# Nanobody mutations at a strand-and-loop surface of the thioesterase PaaI

The target is the hydroxyphenylacetyl-CoA thioesterase PaaI from Actinomycetes, and the site is a patch of β-strands and adjoining loops. The binder is a 122-residue nanobody. All structures and binding effects described here are computed, not measured.

Target sequence: MMQRDRASAALGMVVEVDLPGEAVVSMPVRDDMTNGFEITHGGMVFALADTAFAIACNEDHRVTVASGADITFLKSTRAGAMLTARAVRRTRSGRTGIYDVTVTDETGQTVAEFRGRSVTTDRTA

Starting nanobody: QVQLVESGGGLVQAGGSLRLSCAASGRGIEIFVMGWFRQAPGKERDIVAAIFFGEDKTYYADSVKGRFTISRDNAKNTVYLQMNSLKPEDTAVYYCNALVLDEDTGIIYFSWGQGTQVTVSS

The two are predicted to dock like this:
Amino acid sequence: MMQRDRASAALGMVVEVDLPGEAVVSMPVRDDMTNGFEITHGGMVFALADTAFAIACNEDHRVTVASGADITFLKSTRAGAMLTARAVRRTRSGRTGIYDVTVTDETGQTVAEFRGRSVTTDRTA
Amino acid sequence: QVQLVESGGGLVQAGGSLRLSCAASGRGIEIFVMGWFRQAPGKERDIVAAIFFGEDKTYYADSVKGRFTISRDNAKNTVYLQMNSLKPEDTAVYYCNALVLDEDTGIIYFSWGQGTQVTVSS
Repeated sequence: MMQRDRASAALGMVVEVDLPGEAVVSMPVRDDMTNGFEITHGGMVFALADTAFAIACNEDHRVTVASGADITFLKSTRAGAMLTARAVRRTRSGRTGIYDVTVTDETGQTVAEFRGRSVTTDRTA
Repeated sequence: QVQLVESGGGLVQAGGSLRLSCAASGRGIEIFVMGWFRQAPGKERDIVAAIFFGEDKTYYADSVKGRFTISRDNAKNTVYLQMNSLKPEDTAVYYCNALVLDEDTGIIYFSWGQGTQVTVSS
């Protein structure tokens, strides 16, 4: 998964855990990731959570893709923060999976909660 | 629990150099990231540099790129921050930190050192 993920690499994301149904991804917040209020862009937080979800849900040789996602932003951050996303499988039934992602900052506070819904295809990676 | 012990701070003239070190110890842990944050008086604590153990990648805040270098010695479980071309704006308490997995509980957390003062006089 990560050897071909050029977007996550460009955003400075680093994979710490890549296991079936579990992923941990870290990302420093750069100055170019903030909005006009100097708060980390919600799209950057979403991209981090989505990356962790994508890794966690691709559990085997079959390609699994996102079919939907929700995010709730709980705390703002700014440049100079370090964000960590942990994705875990909540359930998998047939070709459908549900994965929860919690994003935390360097103080241990929750920045966002994300739920991803996946569909496993017949294609092989 | 991981323990982080910092050293190397002090007073230096602008344009000078300092080298900070941070030694990590602990059992039953996996270190994902080690790095440095700094906090100047009246300011928030901001990341300075980090080294990611899994991919052996580094990160630098824009304000220190080209002047600071982070490195590690795996045999000693120690990271270093070489700070060159120091400016008065670099004056802060520098904190070593680590993102750690406790292998027994599965809990992932940041751990922090006690901090070391760096003062750059003009």

Numbering is sequential along each chain and follows no antibody scheme. The target's strands present nonpolar V14, V17, V24, P28 and M82 alongside charged E16, E22 and R86. The nanobody's CDRs cover these strands, while its framework meets target R78, G80 and E106. Mutations always refer to the binder, and each round is compared with the incumbent, the best design so far.

## Round 1: Y59T/F110M

With Y59T/F110M, the binder is predicted to grip the target far worse. In the incumbent, Y59 of CDR2 rests on target P28 and R30, and F110 of CDR3 on target M82, D105 and E106. The variant gives up both rings and has no reliable pose, so their separate effects are unknown.

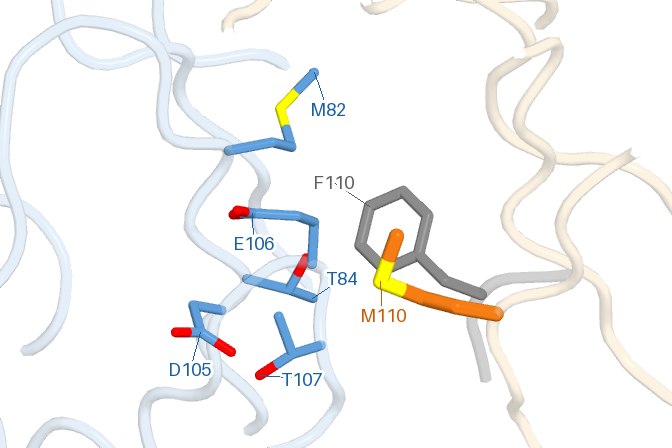
F110M is overlaid on the incumbent's pose, with the old side chain gray, the new one orange, and target residues including M82, D105 and E106 blue. Each close-up shows one of several predicted models, with close polar atoms joined by dashes; the text counts only contacts that most of the models share.

## Round 2: F52N

The predicted outcome for F52N, relative to the incumbent, is a large loss. F52 in CDR2 lies against target V14, P28 and M82. Asparagine is probably too small and polar to cover this patch, and no dependable complex emerges.

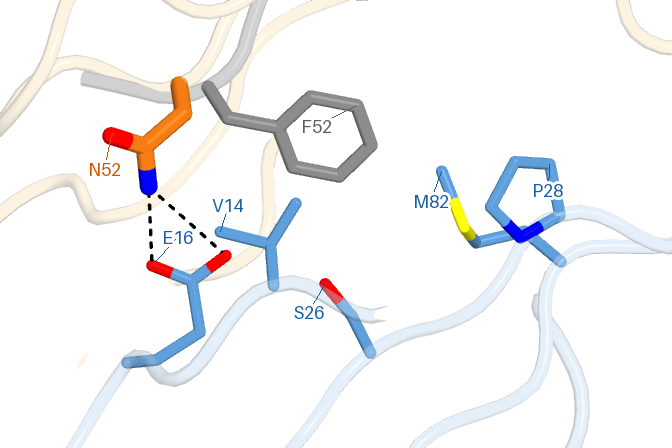
F52N is shown with target V14, P28 and M82.

## Round 3: F52Y

After F52Y, modelled affinity is lower. Tyrosine keeps target V14 but loses P28 and M82, and binder Y59 leaves target R30. The added hydroxyl may need room or a polar partner, displacing the ring.

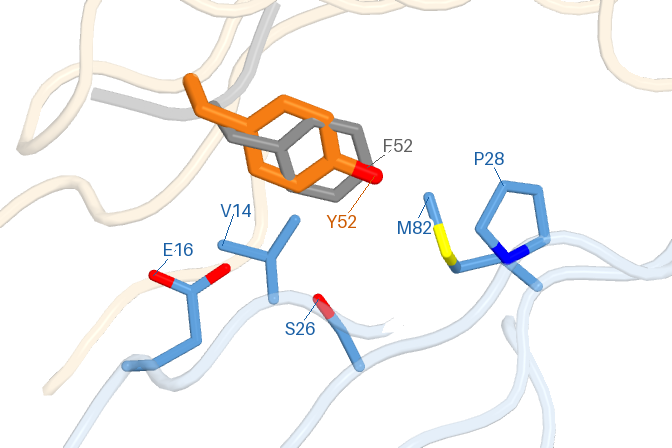
F52Y is shown with target V14, P28 and M82.

## Round 4: L99F

When L99F is present, the binder's hold is expected to loosen sharply. L99 in CDR3 only grazes target T84, and the variant cannot be placed with confidence. A rigid ring may not fit here, although so light a contact explains little.

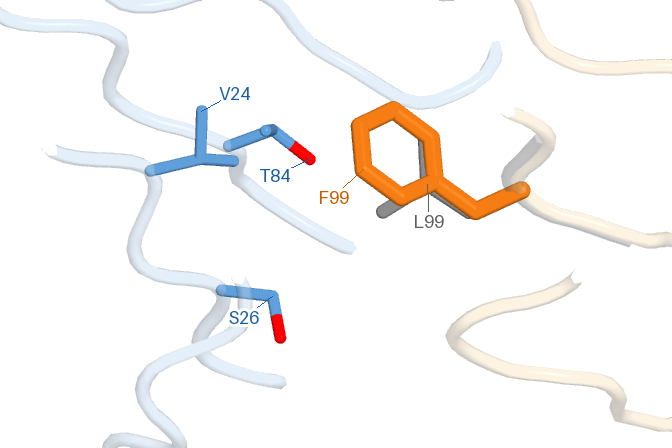
L99F is overlaid on the incumbent's pose near target V24, S26 and T84.

## Round 5: F32K/Y59V

F32K/Y59V is tried, and modelled binding drops steeply. Lysine replaces a CDR1 ring lying on target E16 and V17, while valine shortens the side chain that reaches target P28 and R30. Lysine could in principle pair with E16, but no credible pose forms, and either mutation may be responsible.

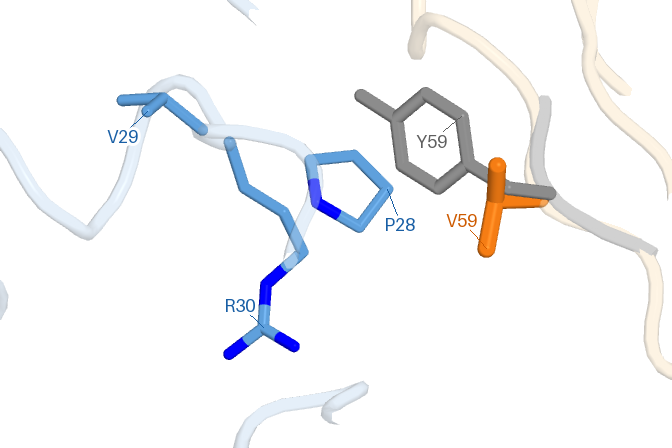
Y59V is overlaid on the incumbent's pose near target P28 and R30.

## Round 6: E55Y/F110N

With E55Y/F110N, the predicted grip is much weaker. E55 in CDR2 leans on target V14, and tyrosine adds bulk there. Asparagine removes the ring that spans target M82, D105 and E106. The pose becomes uncertain, and the two effects cannot be separated.

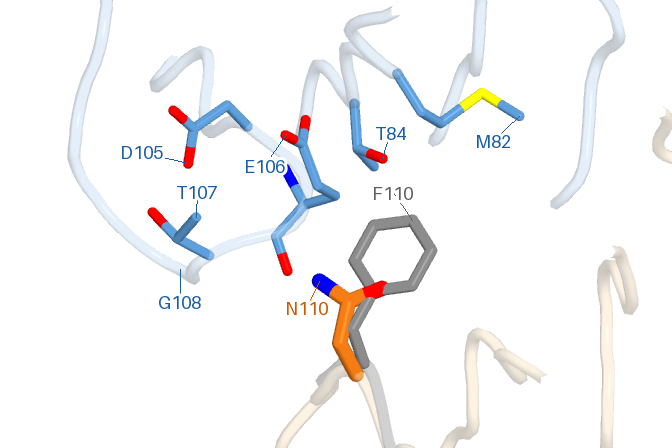
F110N is overlaid on the incumbent's pose near target M82, D105 and E106.

## Round 7: Y59W/I108P

For Y59W/I108P, the computed result is a large loss, with no settled pose. Tryptophan enlarges the ring facing target P28 and R30. Proline replaces a CDR3 side chain seated on target V24 and R86 and restricts the backbone. Crowding or a distorted loop could each account for the loss.

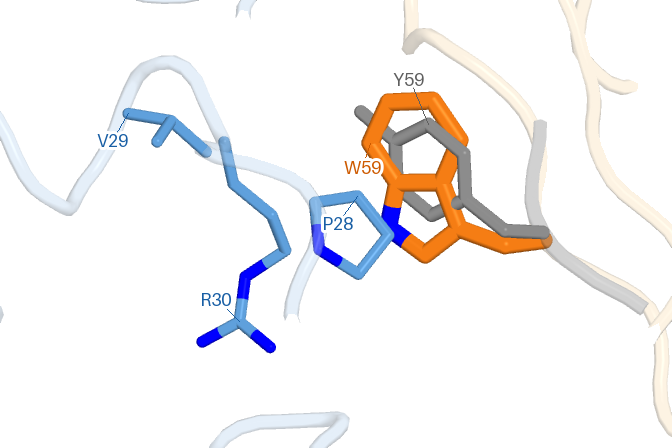
Y59W is overlaid on the incumbent's pose near target P28 and R30.

## Round 8: I108M

After I108M, predicted affinity is far lower, and the complex is poorly defined. Methionine is also hydrophobic, but it is unbranched and flexible. The fit against target V24 and R86 therefore seems to depend on isoleucine's compact shape.

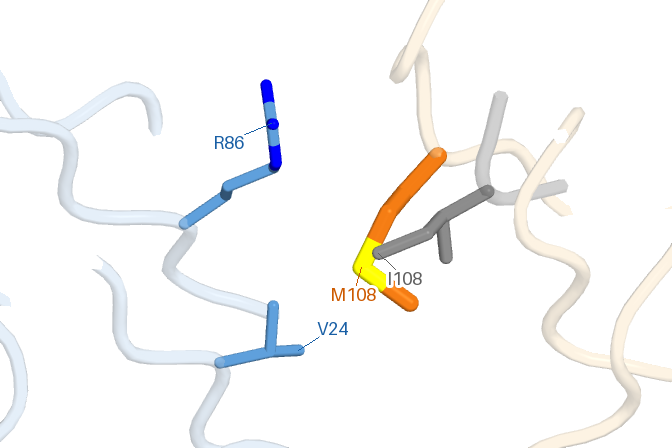
I108M is shown with target V24 and R86.

## Round 9: G54R

With G54R in place, the binder's hold is predicted to tighten. G54 in CDR2 has no lasting target contact, whereas arginine lies along target E16 and hydrogen-bonds to its backbone. Binder V33 also gains contact with target M82. Arginine's reach and hydrogen-bond donors probably suit this exposed strand. The variant becomes the incumbent.

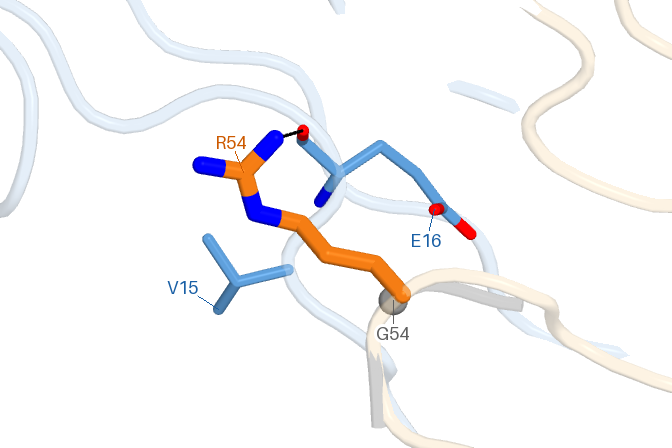
G54R is shown with target V15 and E16.

## Round 10: E55M/G106A

E55M/G106A is tried, and binding falls sharply in the model, leaving no trustworthy pose. In the incumbent, E55 touches target V14 and hydrogen-bonds to the backbone of V15, which methionine's side chain is poorly equipped to do. Binder G106 in CDR3 bonds through its backbone to target R86, and alanine may strain that geometry. Neither change is isolated.

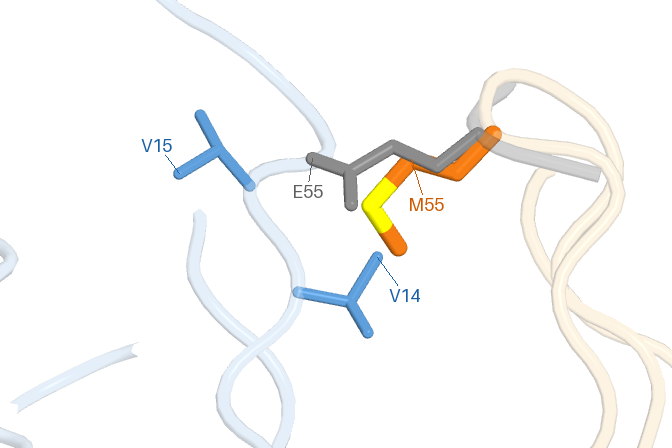
E55M is overlaid on the incumbent's pose near target V14 and V15.

## Round 11: G106D

With G106D, the binder is expected to hold the target far less well. An acid near target R86 could form a salt bridge, yet no convincing pose results. The backbone hydrogen bond to R86 may require a conformation that glycine adopts most easily.

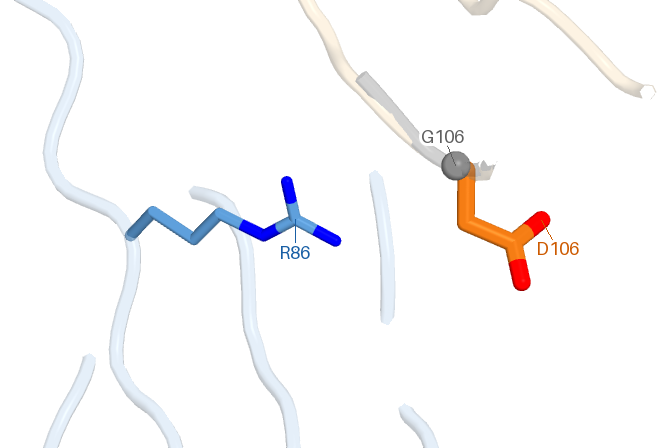
G106D is overlaid on the incumbent's pose near target R86.

## Round 12: F52H/F110M

The predicted outcome for F52H/F110M is essentially no change. Histidine keeps target V14 and trades P28 and M82 for a hydrogen bond to E16, while methionine retains only target E106. Binder R54 gains a bond to the target's V15 backbone, and binder L99 settles on target T84. Meanwhile, binder V33 loses target M82, and binder E55 loses target V14 and V15. These shifts appear to cancel, and the incumbent stays.

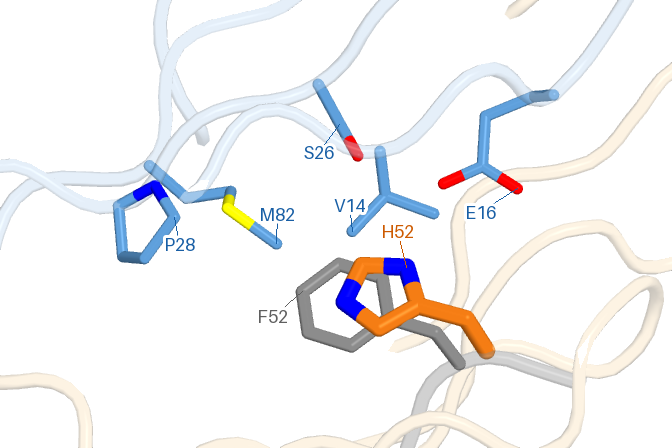
F52H is shown with target V14, E16, P28 and M82.

## Round 13: F52R/R54K

After F52R/R54K, computed affinity is much lower, and the binder has no clear placement. Arginine brings charge to the nonpolar patch of target V14, P28 and M82. Lysine offers less reach and fewer donors toward the target's E16 backbone. Either could be costly.

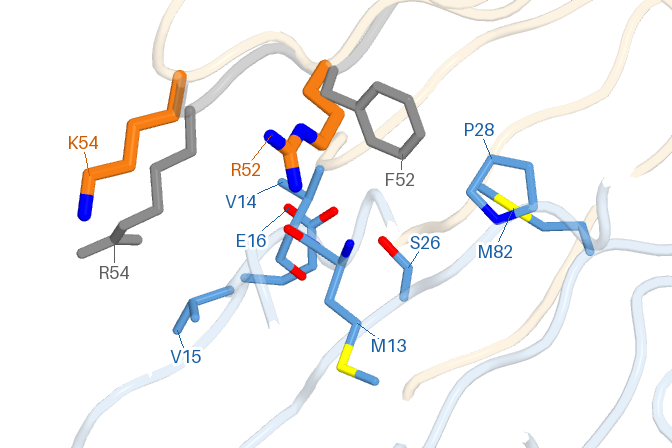
F52R/R54K is overlaid on the incumbent's pose near target V14, E16, P28 and M82.

## Round 14: R54Y/E55L

When R54Y/E55L is present, the modelled hold loosens greatly. The pair replaces both CDR2 residues that hydrogen-bond to the target backbone, at E16 and V15 respectively. No reliable pose remains, which suggests that hydrophobic bulk is a poor substitute for at least one of them.

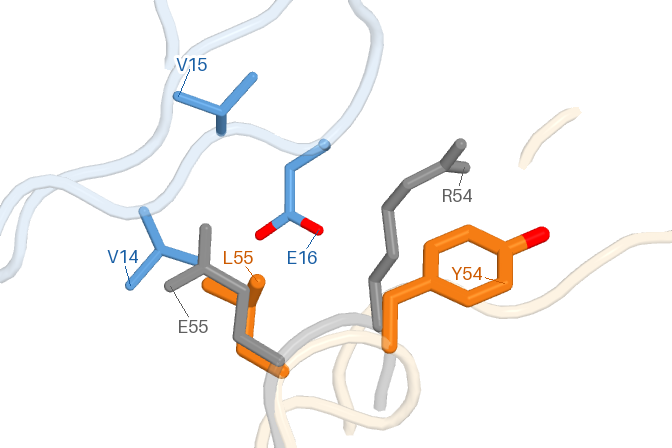
R54Y/E55L is overlaid on the incumbent's pose near target V14, V15 and E16.

## Round 15: L101R/I107E

L101R/I107E is tried, and predicted binding rises. In CDR3, L101 has no persistent contact, whereas R101 forms a salt bridge with target E22, despite lying near the like charge of target R86. I107 only brushes R86, and E107 makes no stable contact. Binder R54 also gains a bond to the target's V15 backbone. The salt bridge is a plausible cause, but neither mutation is tested alone. Both are carried forward.

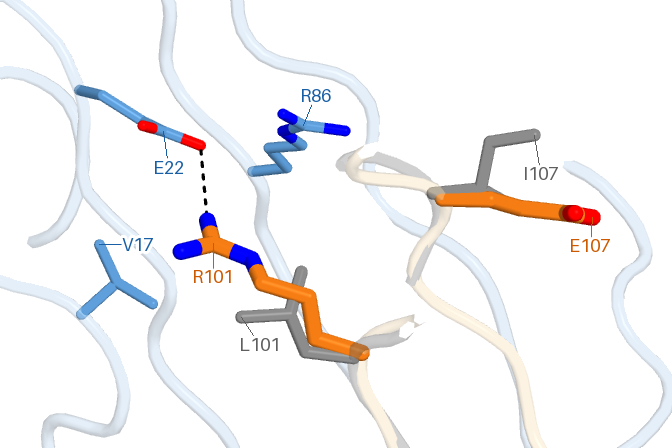
L101R/I107E is shown with target V17, E22 and R86.

## Round 16: F110N

With F110N alone, the predicted grip is far weaker, and the pose is unresolved. A short amide probably cannot replace the ring's coverage of target M82, D105 and E106. Methionine's acceptance alongside F52H in round 12 suggests that nonpolar bulk matters more here than aromaticity.

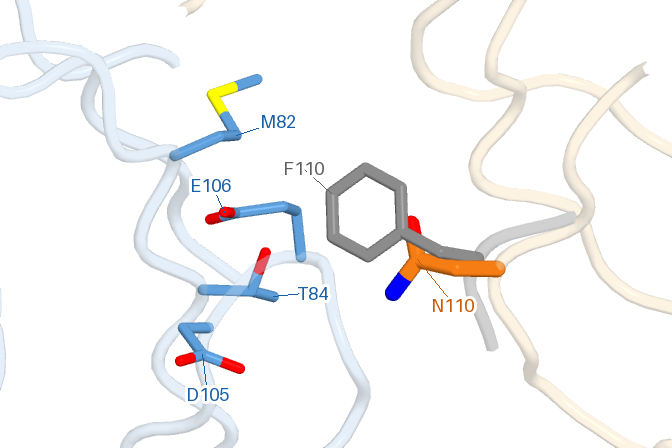
F110N is overlaid on the incumbent's pose near target M82, D105 and E106.

## Round 17: L99H

For L99H, the modelled outcome is a large loss, with no well-defined complex. Histidine, like phenylalanine before it, puts a ring where leucine just reaches target T84. The rings differ in polarity, so shape is the likelier problem, perhaps within the binder's own packing.

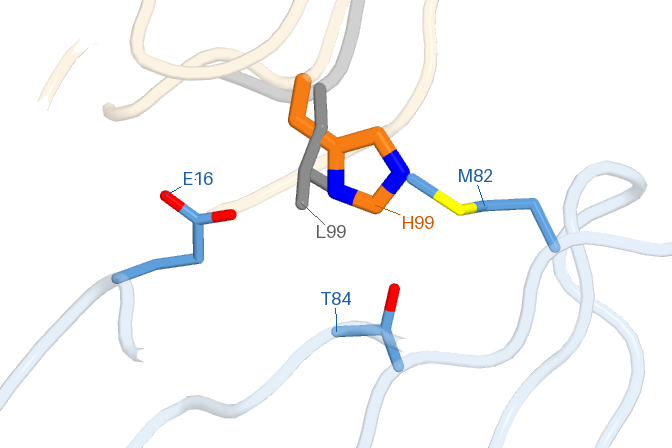
L99H is overlaid on the incumbent's pose near target E16, M82 and T84.

## Round 18: F32L/V33N

After F32L/V33N, predicted affinity is higher. In CDR1, leucine preserves phenylalanine's contacts with target E16 and V17. V33 only skims target E16, S26 and M82, whereas asparagine rests against E16 and hydrogen-bonds to it. Binder R54 now leans on target V15 but loses its bond to that backbone; binder F52 loses target P28, and binder F110 loses target M82. A polar partner for E16 may outweigh these losses, though the gain belongs to the pair. Both mutations are kept.

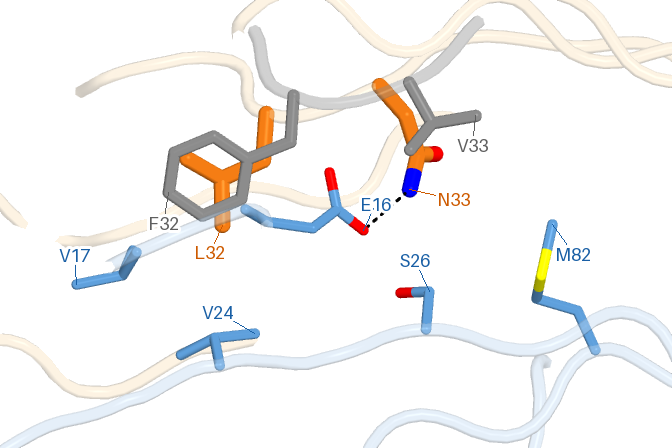
F32L/V33N is shown with target E16, V17, S26 and M82.

## The final design

The best design carries F32L/V33N/G54R/L101R/I107E and is predicted to bind far better than the start. In its confidently modelled interface, binder E107 now forms a salt bridge with target R86.

Final sequence: QVQLVESGGGLVQAGGSLRLSCAASGRGIEILNMGWFRQAPGKERDIVAAIFFREDKTYYADSVKGRFTISRDNAKNTVYLQMNSLKPEDTAVYYCNALVRDEDTGEIYFSWGQGTQVTVSS

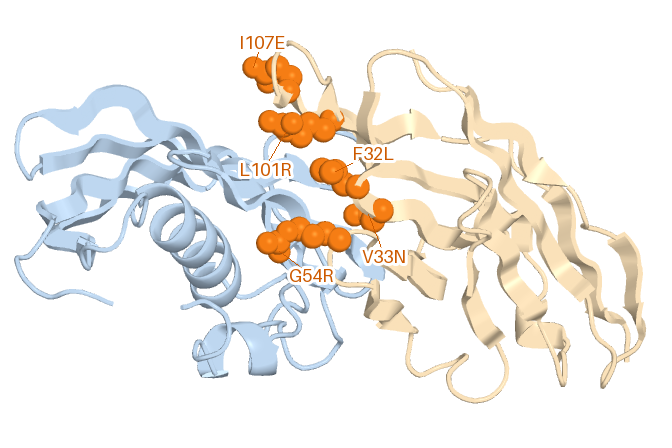
The final complex is shown with the target pale blue, the binder pale orange and the side chains that differ from the start as orange spheres.

## What the target wants from a binder

The predictions favor keeping the nonpolar contacts and adding polar partners at positions that make little contact. Binder F52 suits target V14 and M82, I108 suits target V24 and R86, and position 110 needs nonpolar bulk against target E106. Leucine serves at binder 32, over target E16 and V17. Arginine at binder 54 is the only isolated gain. N33 toward target E16, R101 toward E22 and E107 toward R86 each come from a favorable pair.

The models also favor retaining binder G106 and L99. Binder E55 and Y59 are reasonable to keep, though neither is changed alone. The framework contacts persist but are untested: binder E44 and D46 pair with target R78, I47 bonds to the target's G80 backbone, and F37 and W112 flank target E106.

Changes the predictions disfavor are asparagine at binder 52 or 110, tyrosine at 52, rings at 99, methionine at 108 and aspartate at 106. Matching charge or hydrophobicity appears to help only when the side chain's shape also fits.